The binder, an antibody Fv, covers a helical face of the flagellar protein FliT from Psychrosphaera, where hydrophobic side chains lie among charged ones. The target sequence may represent a single domain of the protein.

Target: MATFLATIKSDFDTALKSKDVEQLESVLNRFDESCKTEIESEADILKKEVLIKQCITLHKQIEADLLKARHEIREQIHSAKTNGKKINKYLNV

Starting design: VH: EVQLVESGGGLVQPGGSLRLSCAASGFTSFMRQMHWVRQAPGKGLEWLGEIYISFLYADYADSVKGRFTISADTSKNTAYLQMNSLRAEDTAVYYCARLVHVSVRDDGDYWGQGTLVTVSS VL: DIQMTQSPSSLSASVGDRVTITCRASQDIDFMLAWYQQKPGKAPKLLIYSIDTLQSGVPSRFSGSGSGTDFTLTISSLQPEDFATYYCQQYYDDPLTFGQGTKVEIK

Predicted starting complex, target first:
């Protein structure tokens, strides 16, 4: 994985862990701009193709991570409601 | 707001060729991506392929690989579907779309209105 | 390739009925499952993505559930405007694939 993509991934993971919406948007904007710039500046056709595929792979991973984080939060809310009702039922017995 | 407008549909003979266009405006999400989807009369939806417009990288469903080519003009923010060796079973409404995507604040999809391609003797 | 199988292919129901449509993926698709509504002559309209997230403007009578390979679209109280064909779609891996559709007819 190209160095700039590794930096983007690291910054994304940090922003996602902290749930910092503005930092996430900033990282994704840098991702888009960096991919375009690095791909346009690559003269070797074979290296360019590899770089394009690395950008696409990271893009799909970022979307999956965003989706998974949202789903995990939704499951936590649902589980807390269910456990709360279950606990209250037993405490009232 | 994002708008997608297809054009170029019509009547064509079997074995013929046709080029569809999809003009896009208002994209603000990271990684500009466009999809082609078709629907034969009375049938379901079939994904045909996609392009990353900024990178000019396209991928295809097996059913159309080798016959259809997806390309783009990044300066016009327009994607194209070149269809060659057309068959009667290619008769369908053709949609361009930005299919379901996930971002920080803007999740969703966008679809054009569709353009009809009829392949008939 | 990931095959999406919907059931039933068609159904008839009365206004106010609870309607359930199922979708099965040929492999685990994580949370990347969407439901579309399509009326004749129109482009598909996204109802639900991420299994259970309602798209903006979609009435709350629509809901989604499931996990892994088995997914369900539910309409809690069918309305006249819900006459349409419904499709599930996976966006986990290329090629993106749709179910064959479920036509809902109002009695």
């Amino acid at each position: 994985m190209a160095t700039f993509l590794a930096t983007i991934k690291s910054d994304f993971d940090t922003a996602l862990k902290s749930k910092d919406v503005e930092q996430l948007e900033s990282v994704l904007n840098r991702f888009d701009e960096s991919c375009k710039t690095e791909i346009e500046s690559e003269a070797d056709i074979l290296k360019k193709e590899v770089l394009i595929k690395q950008c696409i792979t990271l893009h799909k991973q970022i979307e999956a991570d965003l989706l998974k984080a949202r789903h995990e939060i939704r499951e936590q809310i649902h589980s807390a409601k269910t456990n709360g009702k279950k606990i209250n039922k037993y405490l009232n017995v | 707001e994002v708008q997608l407008v297809e054009s170029g549909g019509g009547l064509v003979q079997p074995g013929g060729s046709l080029r569809l266009s999809c003009a896009a405006s208002g994209f603000t999400s990271f990684m500009r991506q466009m999809h082609w989807v078709r629907q034969a009369p009375g049938k379901g939806l079939e994904w045909l392929g996609e392009i990353y417009i900024s990178f000019l990288y396209a991928d295809y469903a097996d059913s159309v690989k080798g016959r259809f080519t997806i390309s783009a003009d990044t300066s016009k923010n327009t994607a194209y579907l070149q269809m060659n060796s057309l068959r009667a079973e290619d008769t369908a409404v053709y949609y361009c779309a930005r299919l379901v995507h996930v971002s920080v604040r803007d999740d969703g999809d966008y679809w054009g209105q569709g353009t009809l391609v009829t392949v008939s003797s | 390739d990931i095959q999406m199988t919907q059931s039933p292919s068609s159904l008839s129901a009365s206004v106010g009925d609870r309607v359930t449509i199922t979708c099965r993926a040929s492999q685990d698709i994580d949370f990347m499952l969407a439901w579309y509504q399509q009326k004749p002559g129109k482009a598909p309209k996204l109802l639900i993505y991420s299994i259970d997230t309602l798209q903006s403007g979609v009435p709350s009578r629509f809901s989604g559930s499931g996990s892994g390979t088995d997914f369900t679209l539910t309409i809690s109280s069918l309305q006249p405007e819900d006459f349409a064909t419904y499709y599930c779609q996976q966006y986990y891996d290329d090629p993106l694939t749709f179910g064959q559709g479920t036509k809902v007819e109002i009695k």

All structures and binding outcomes here are computed, and none is measured. Numbering is sequential along each chain rather than by an antibody scheme. Binder residues are labelled heavy-chain or light-chain, and other residues belong to the target. Each trial is compared with the working design, the best so far.

The first trial swaps heavy-chain phenylalanine 55 to lysine and arginine 105 to leucine. The phenylalanine rests against Cys35, Ile39, Cys55 and Ile56, while the arginine touches Val21 and forms a salt bridge with Glu25. The variant is a far poorer predicted binder. It cannot be placed reliably on the target, so its contacts are unknown. Charging a hydrophobic contact and removing a salt bridge could both contribute.

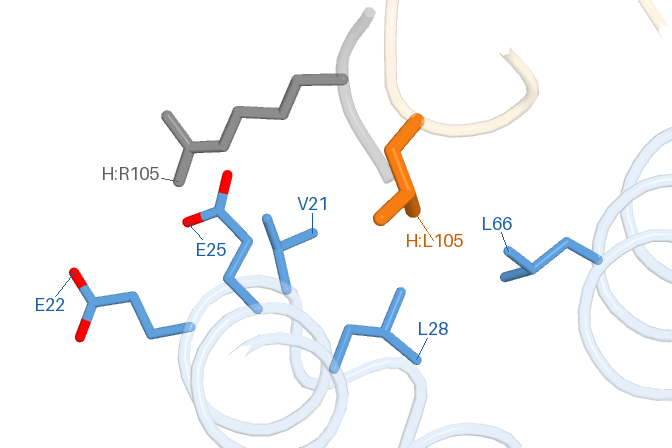
Heavy-chain arginine 105 to leucine, overlaid on the earlier pose near Val21 and Glu25, with the old side chain gray, the new one orange and target residues blue. Dashes in these pictures mark polar contacts in a single prediction; the text counts only contacts that most of the models share.

Heavy-chain glutamine 33 to arginine replaces a residue that only grazes His59. Predicted binding is essentially unchanged, and the swap is dropped. The arginine forms a salt bridge with Glu63, whose benefit may be offset by the cost of shedding water.

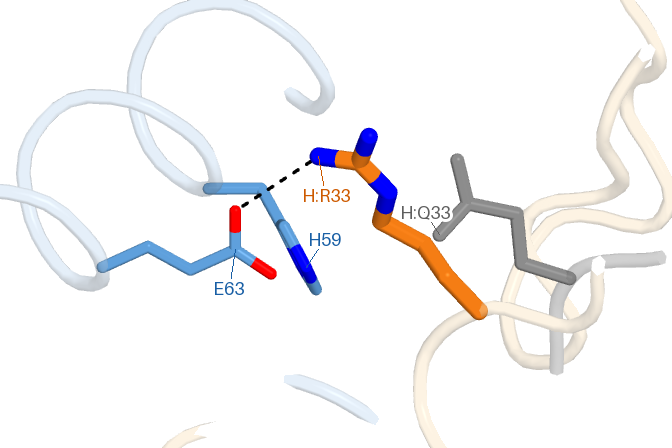
Heavy-chain glutamine 33 to arginine, with His59 and Glu63.

Next comes heavy-chain serine 103 to aspartate, at a position with a backbone hydrogen bond to Arg70. The calculation shows no real preference, so serine stays. The bond persists, probably because it depends little on the side chain.

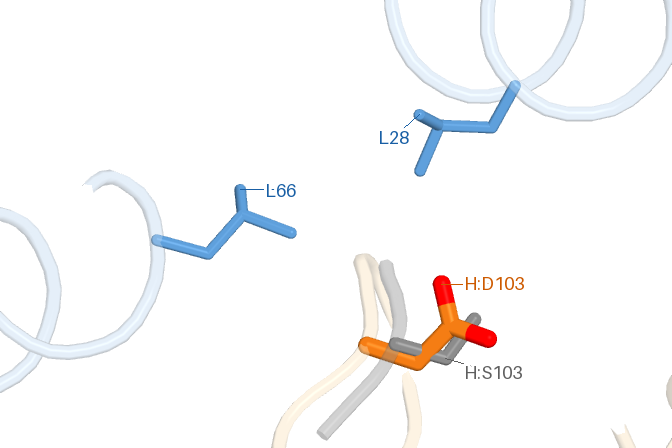
Heavy-chain serine 103 to aspartate, with Leu28 and Leu66.

Heavy-chain aspartate 107 to valine alters a salt-bridge partner of Arg70. The modelled interface improves, and this becomes the working design. Valine packs against Arg70, suggesting that nonpolar contact suits this spot better than a charge pair. Contacts also change elsewhere, which may contribute: heavy-chain Ser29 and Phe30 gain hydrogen bonds to Asp32, while heavy-chain Phe55 leaves both cysteines.

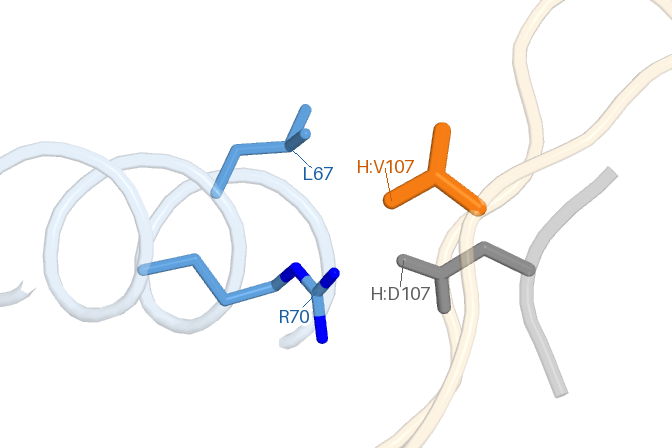
Heavy-chain aspartate 107 to valine, with Leu67 and Arg70.

The following trial pairs heavy-chain histidine 101 to arginine with arginine 105 to aspartate. The histidine brushes Glu63, and the original arginine contacts Val21 and Glu25. Together they are predicted to impair binding and are discarded. The new arginine finds no stable partner, and the aspartate touches Tyr90 but lies near Glu25. Turning attraction into repulsion is a likely cause, though neither swap is isolated.

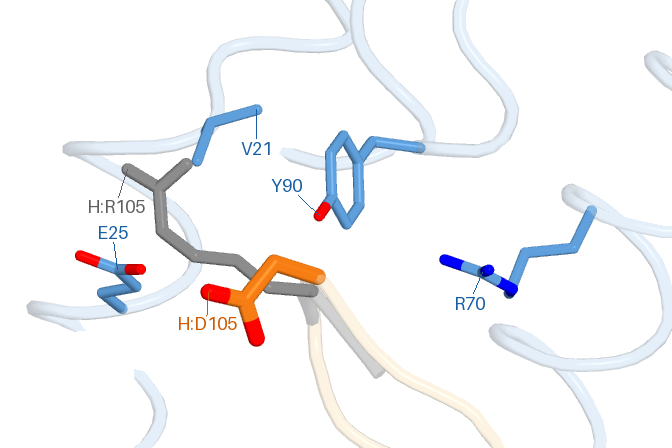
Heavy-chain arginine 105 to aspartate, with Val21, Glu25, Arg70 and Tyr90.

Heavy-chain tyrosine 52 to glycine changes a residue that lies against Ile56, His59 and Lys60 and hydrogen-bonds to His59. The modelled interface deteriorates sharply. Glycine makes no lasting contact, and heavy-chain Phe30 loses its hold on Asp32, Cys35 and Lys36. The tyrosine appears to anchor this region.

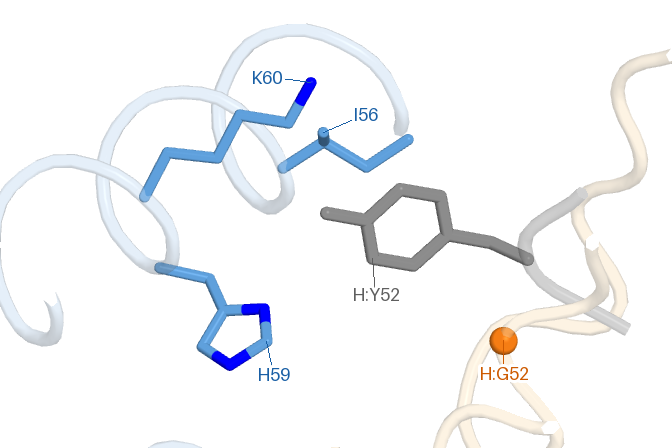
Heavy-chain tyrosine 52 to glycine, with Ile56, His59 and Lys60.

Heavy-chain tyrosine 52 to tryptophan acts on the same set of contacts. It is disfavored by the calculation, though less severely than glycine. Tryptophan still touches all three target residues but lacks the hydrogen bond to His59, so tyrosine's hydroxyl or its closer fit probably matters.

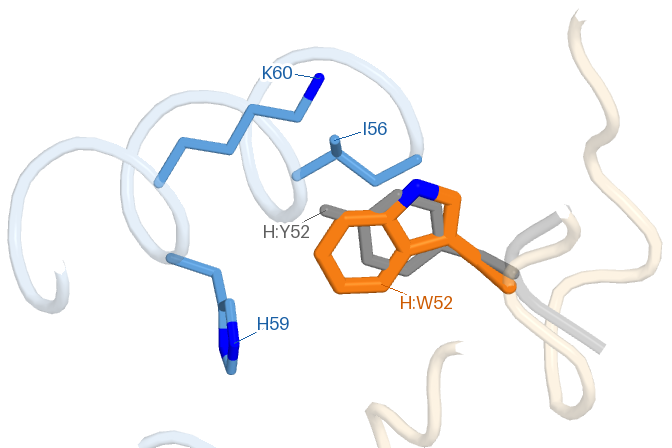
Heavy-chain tyrosine 52 to tryptophan, with Ile56, His59 and Lys60.

Heavy-chain tyrosine 52 to asparagine is then combined with heavy-chain aspartate 106 to serine, the aspartate having only marginal contact with Arg70. The pair is expected to reduce affinity greatly. Asparagine scarcely reaches Ile56, and serine remains marginal. Given the glycine result, loss of the ring is the likelier cause.

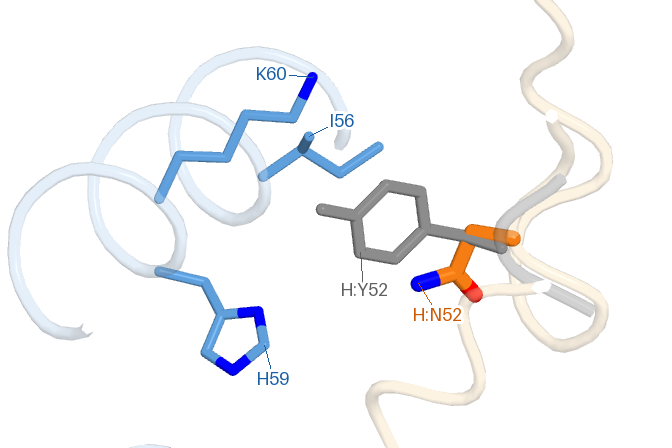
Heavy-chain tyrosine 52 to asparagine, with Ile56, His59 and Lys60.

Heavy-chain valine 104 to tryptophan enlarges a side chain nestled against Val21, Leu24 and Glu25. The result is a poorer predicted binder. Tryptophan leaves Glu25, reaches Leu16, Leu66 and Ile73, and makes a backbone hydrogen bond to Arg70. These added contacts do not explain the decline, although the bulky ring may strain the fit.

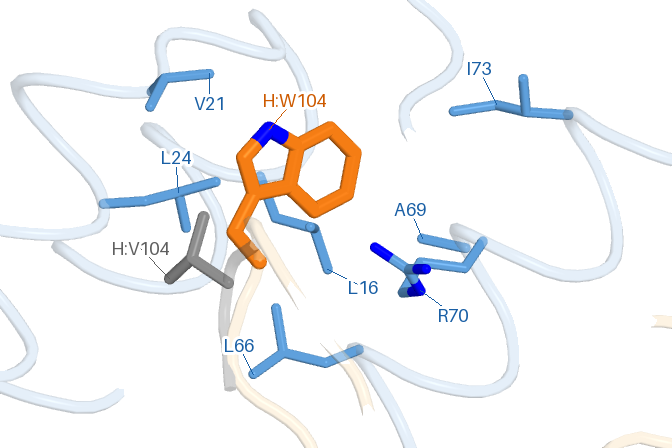
Heavy-chain valine 104 to tryptophan, with Leu16, Val21, Leu24, Leu66 and Ile73.

Another trial joins heavy-chain serine 29 to valine with tyrosine 52 to alanine. The serine hydrogen-bonds to Asp32, and the tyrosine spans Ile56, His59 and Lys60. The calculation strongly disfavors the combination. Neither new residue holds a steady contact. The missing tyrosine could account for this, leaving the effect of the serine swap unresolved.

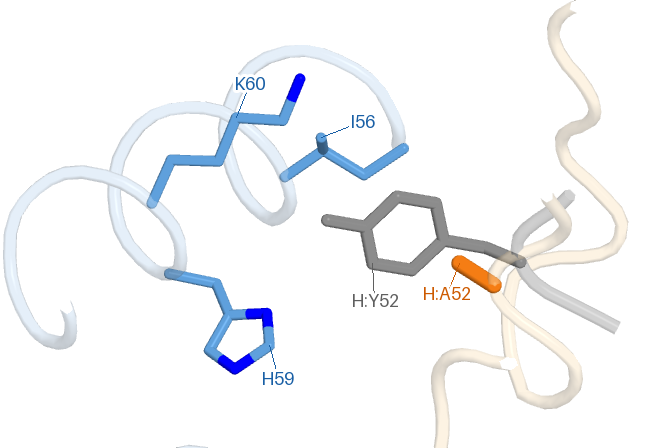
Heavy-chain tyrosine 52 to alanine, with Ile56, His59 and Lys60.

Heavy-chain phenylalanine 30 to arginine accompanies light-chain phenylalanine 31 to asparagine. The first ring touches Cys35 and Lys36, with its backbone bonded to Asp32, and the second covers Leu67, Lys68 and His71. This variant is predicted to impair binding severely. The pose shifts, the arginine pairs with Asp32, and the asparagine has no consistent contact. A new salt bridge apparently cannot make up for the packing lost across the two sites.

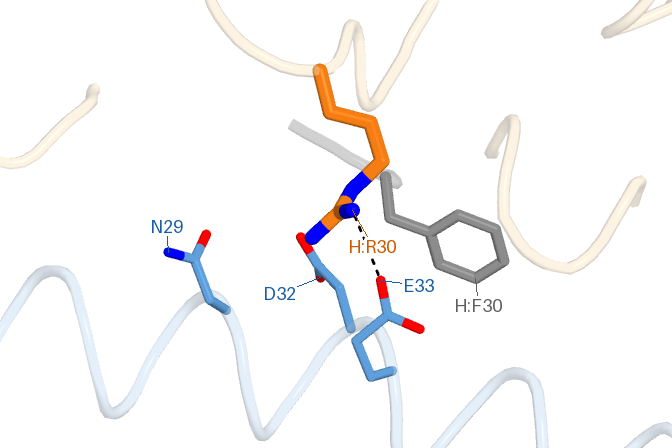
Heavy-chain phenylalanine 30 to arginine, with the old binder overlaid on the new pose near Asn29, Asp32 and Glu33.

Heavy-chain valine 104 to alanine shortens the side chain facing Val21, Leu24 and Glu25. Expected affinity stays about level, and valine is retained. Alanine gives up Val21 but keeps the other two, suggesting that a small side chain suffices here.

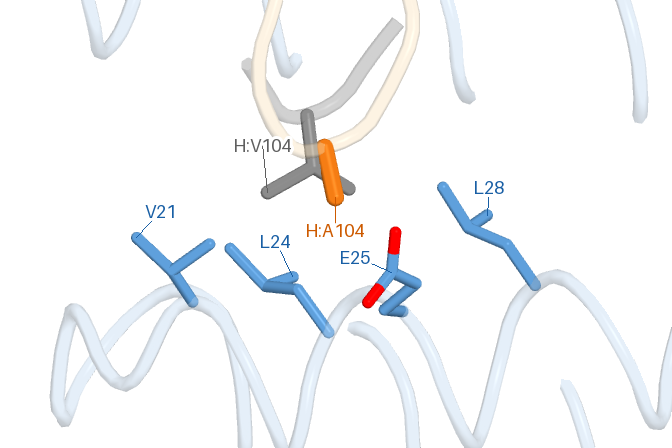
Heavy-chain valine 104 to alanine, with Val21, Leu24, Glu25 and Leu28.

Heavy-chain serine 29 to tyrosine replaces a hydrogen-bond partner of Asp32. The modelled interface is comparable, so the working design stands. Tyrosine leans against Asp32, and heavy-chain Phe30 gains Ile39 and Glu40. This packing may compensate for the lost bond.

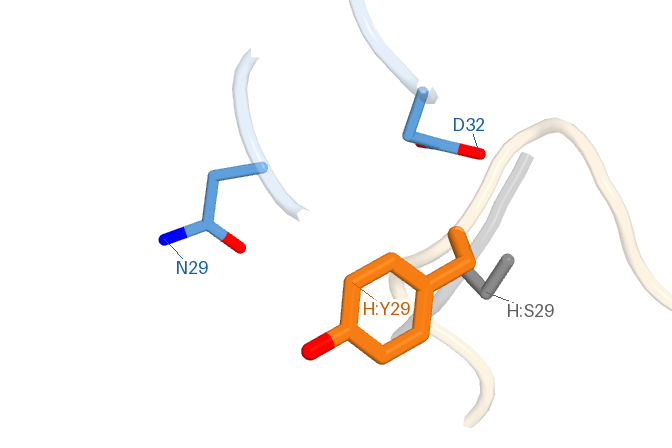
Heavy-chain serine 29 to tyrosine, with Asn29 and Asp32.

Heavy-chain tyrosine 57 to valine is tried with heavy-chain valine 104 to tryptophan. The tyrosine lies along Ile52, Lys53 and Ile56, and the original valine meets Val21, Leu24 and Glu25. The pair is expected to reduce affinity. The new valine keeps only Ile56, while tryptophan again reaches Leu16, Leu66 and Ile73. Since tryptophan alone is also disfavored, the cost of losing the tyrosine is uncertain.

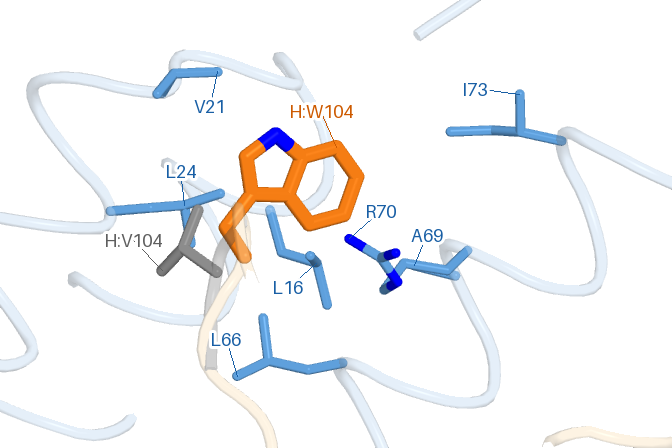
Heavy-chain valine 104 to tryptophan in the paired variant, with Leu16, Val21, Leu24, Leu66, Arg70 and Ile73.

Heavy-chain phenylalanine 55 to arginine changes a residue now seated on Ile39, Ile52 and Ile56. The modelled interface deteriorates. Arginine settles on no target residue, and heavy-chain Tyr57 loses Ile52. As may also be true of the earlier lysine, a charged group seems ill suited to this isoleucine cluster.

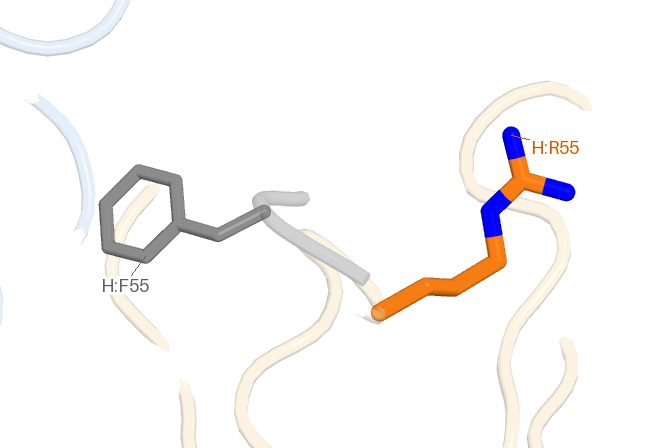
Heavy-chain phenylalanine 55 to arginine, with the old binder overlaid on the new pose and no target residue near enough to draw.

Heavy-chain histidine 101 to aspartate is paired with light-chain phenylalanine 31 to isoleucine. The histidine skims Glu63, and the phenylalanine covers Leu67, Lys68 and His71. The variant is a better predicted binder, and both swaps enter the working design. Isoleucine keeps Lys68 and His71, while the aspartate sits near the like-charged Glu63 and heavy-chain Arg98 loses its salt bridge there. These local changes do not explain the gain. New packing by heavy-chain Phe30 and Met31 may help, but it also appears in variants that do not improve, and neither swap can be credited alone.

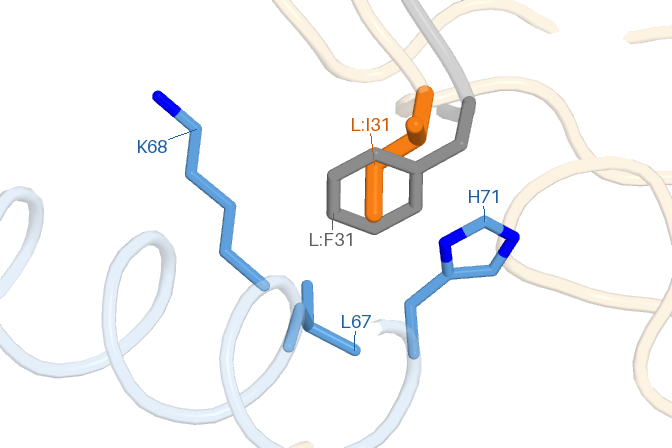
Light-chain phenylalanine 31 to isoleucine, with Leu67, Lys68 and His71.

Heavy-chain phenylalanine 55 to leucine revisits the contact with Ile39, Ile52 and Ile56. This swap is expected to enhance affinity and is kept. Leucine touches the same three residues, so the gain plausibly comes from a smaller aliphatic side chain fitting them more comfortably.

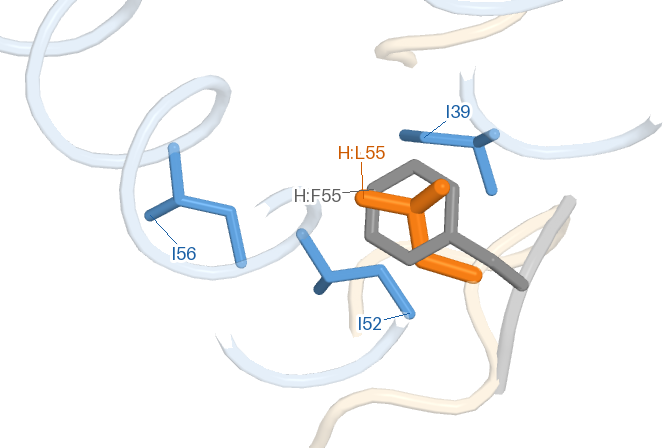
Heavy-chain phenylalanine 55 to leucine, with Ile39, Ile52 and Ile56.

The best design overall carries heavy-chain Leu55, Asp101 and Val107 and light-chain Ile31. It is a far better predicted binder than the starting design, and its interface is modelled with confidence.

Final design: VH: EVQLVESGGGLVQPGGSLRLSCAASGFTSFMRQMHWVRQAPGKGLEWLGEIYISLLYADYADSVKGRFTISADTSKNTAYLQMNSLRAEDTAVYYCARLVDVSVRDVGDYWGQGTLVTVSS VL: DIQMTQSPSSLSASVGDRVTITCRASQDIDIMLAWYQQKPGKAPKLLIYSIDTLQSGVPSRFSGSGSGTDFTLTISSLQPEDFATYYCQQYYDDPLTFGQGTKVEIK

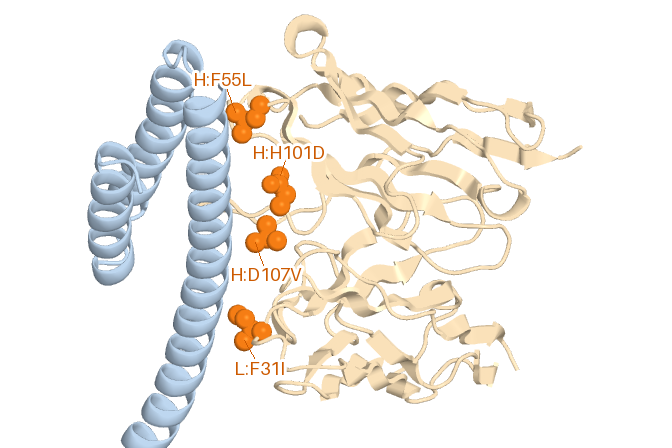
The final complex, with the target pale blue, the binder pale orange and side chains that differ from the start as orange spheres.

On this face of FliT, the predictions favor well-fitted nonpolar packing with selected polar contacts. The clearest preferences are tyrosine at heavy-chain 52, covering Ile56 and hydrogen-bonding to His59, and leucine at heavy-chain 55, among the three isoleucines. Valine at heavy-chain 107 is preferred to aspartate against Arg70, and heavy-chain 104 suits valine or alanine beside Leu24.

Evidence from paired swaps, which is less certain, supports keeping heavy-chain Phe30 on Cys35, heavy-chain Arg105 opposite Glu25, and a hydrophobic side chain at light-chain 31 against Lys68 and His71. The calculation argues against shrinking or enlarging heavy-chain Tyr52, placing a positive charge at heavy-chain 55, or putting tryptophan at heavy-chain 104. An extra salt bridge or a wider spread of contacts does not by itself improve predicted binding.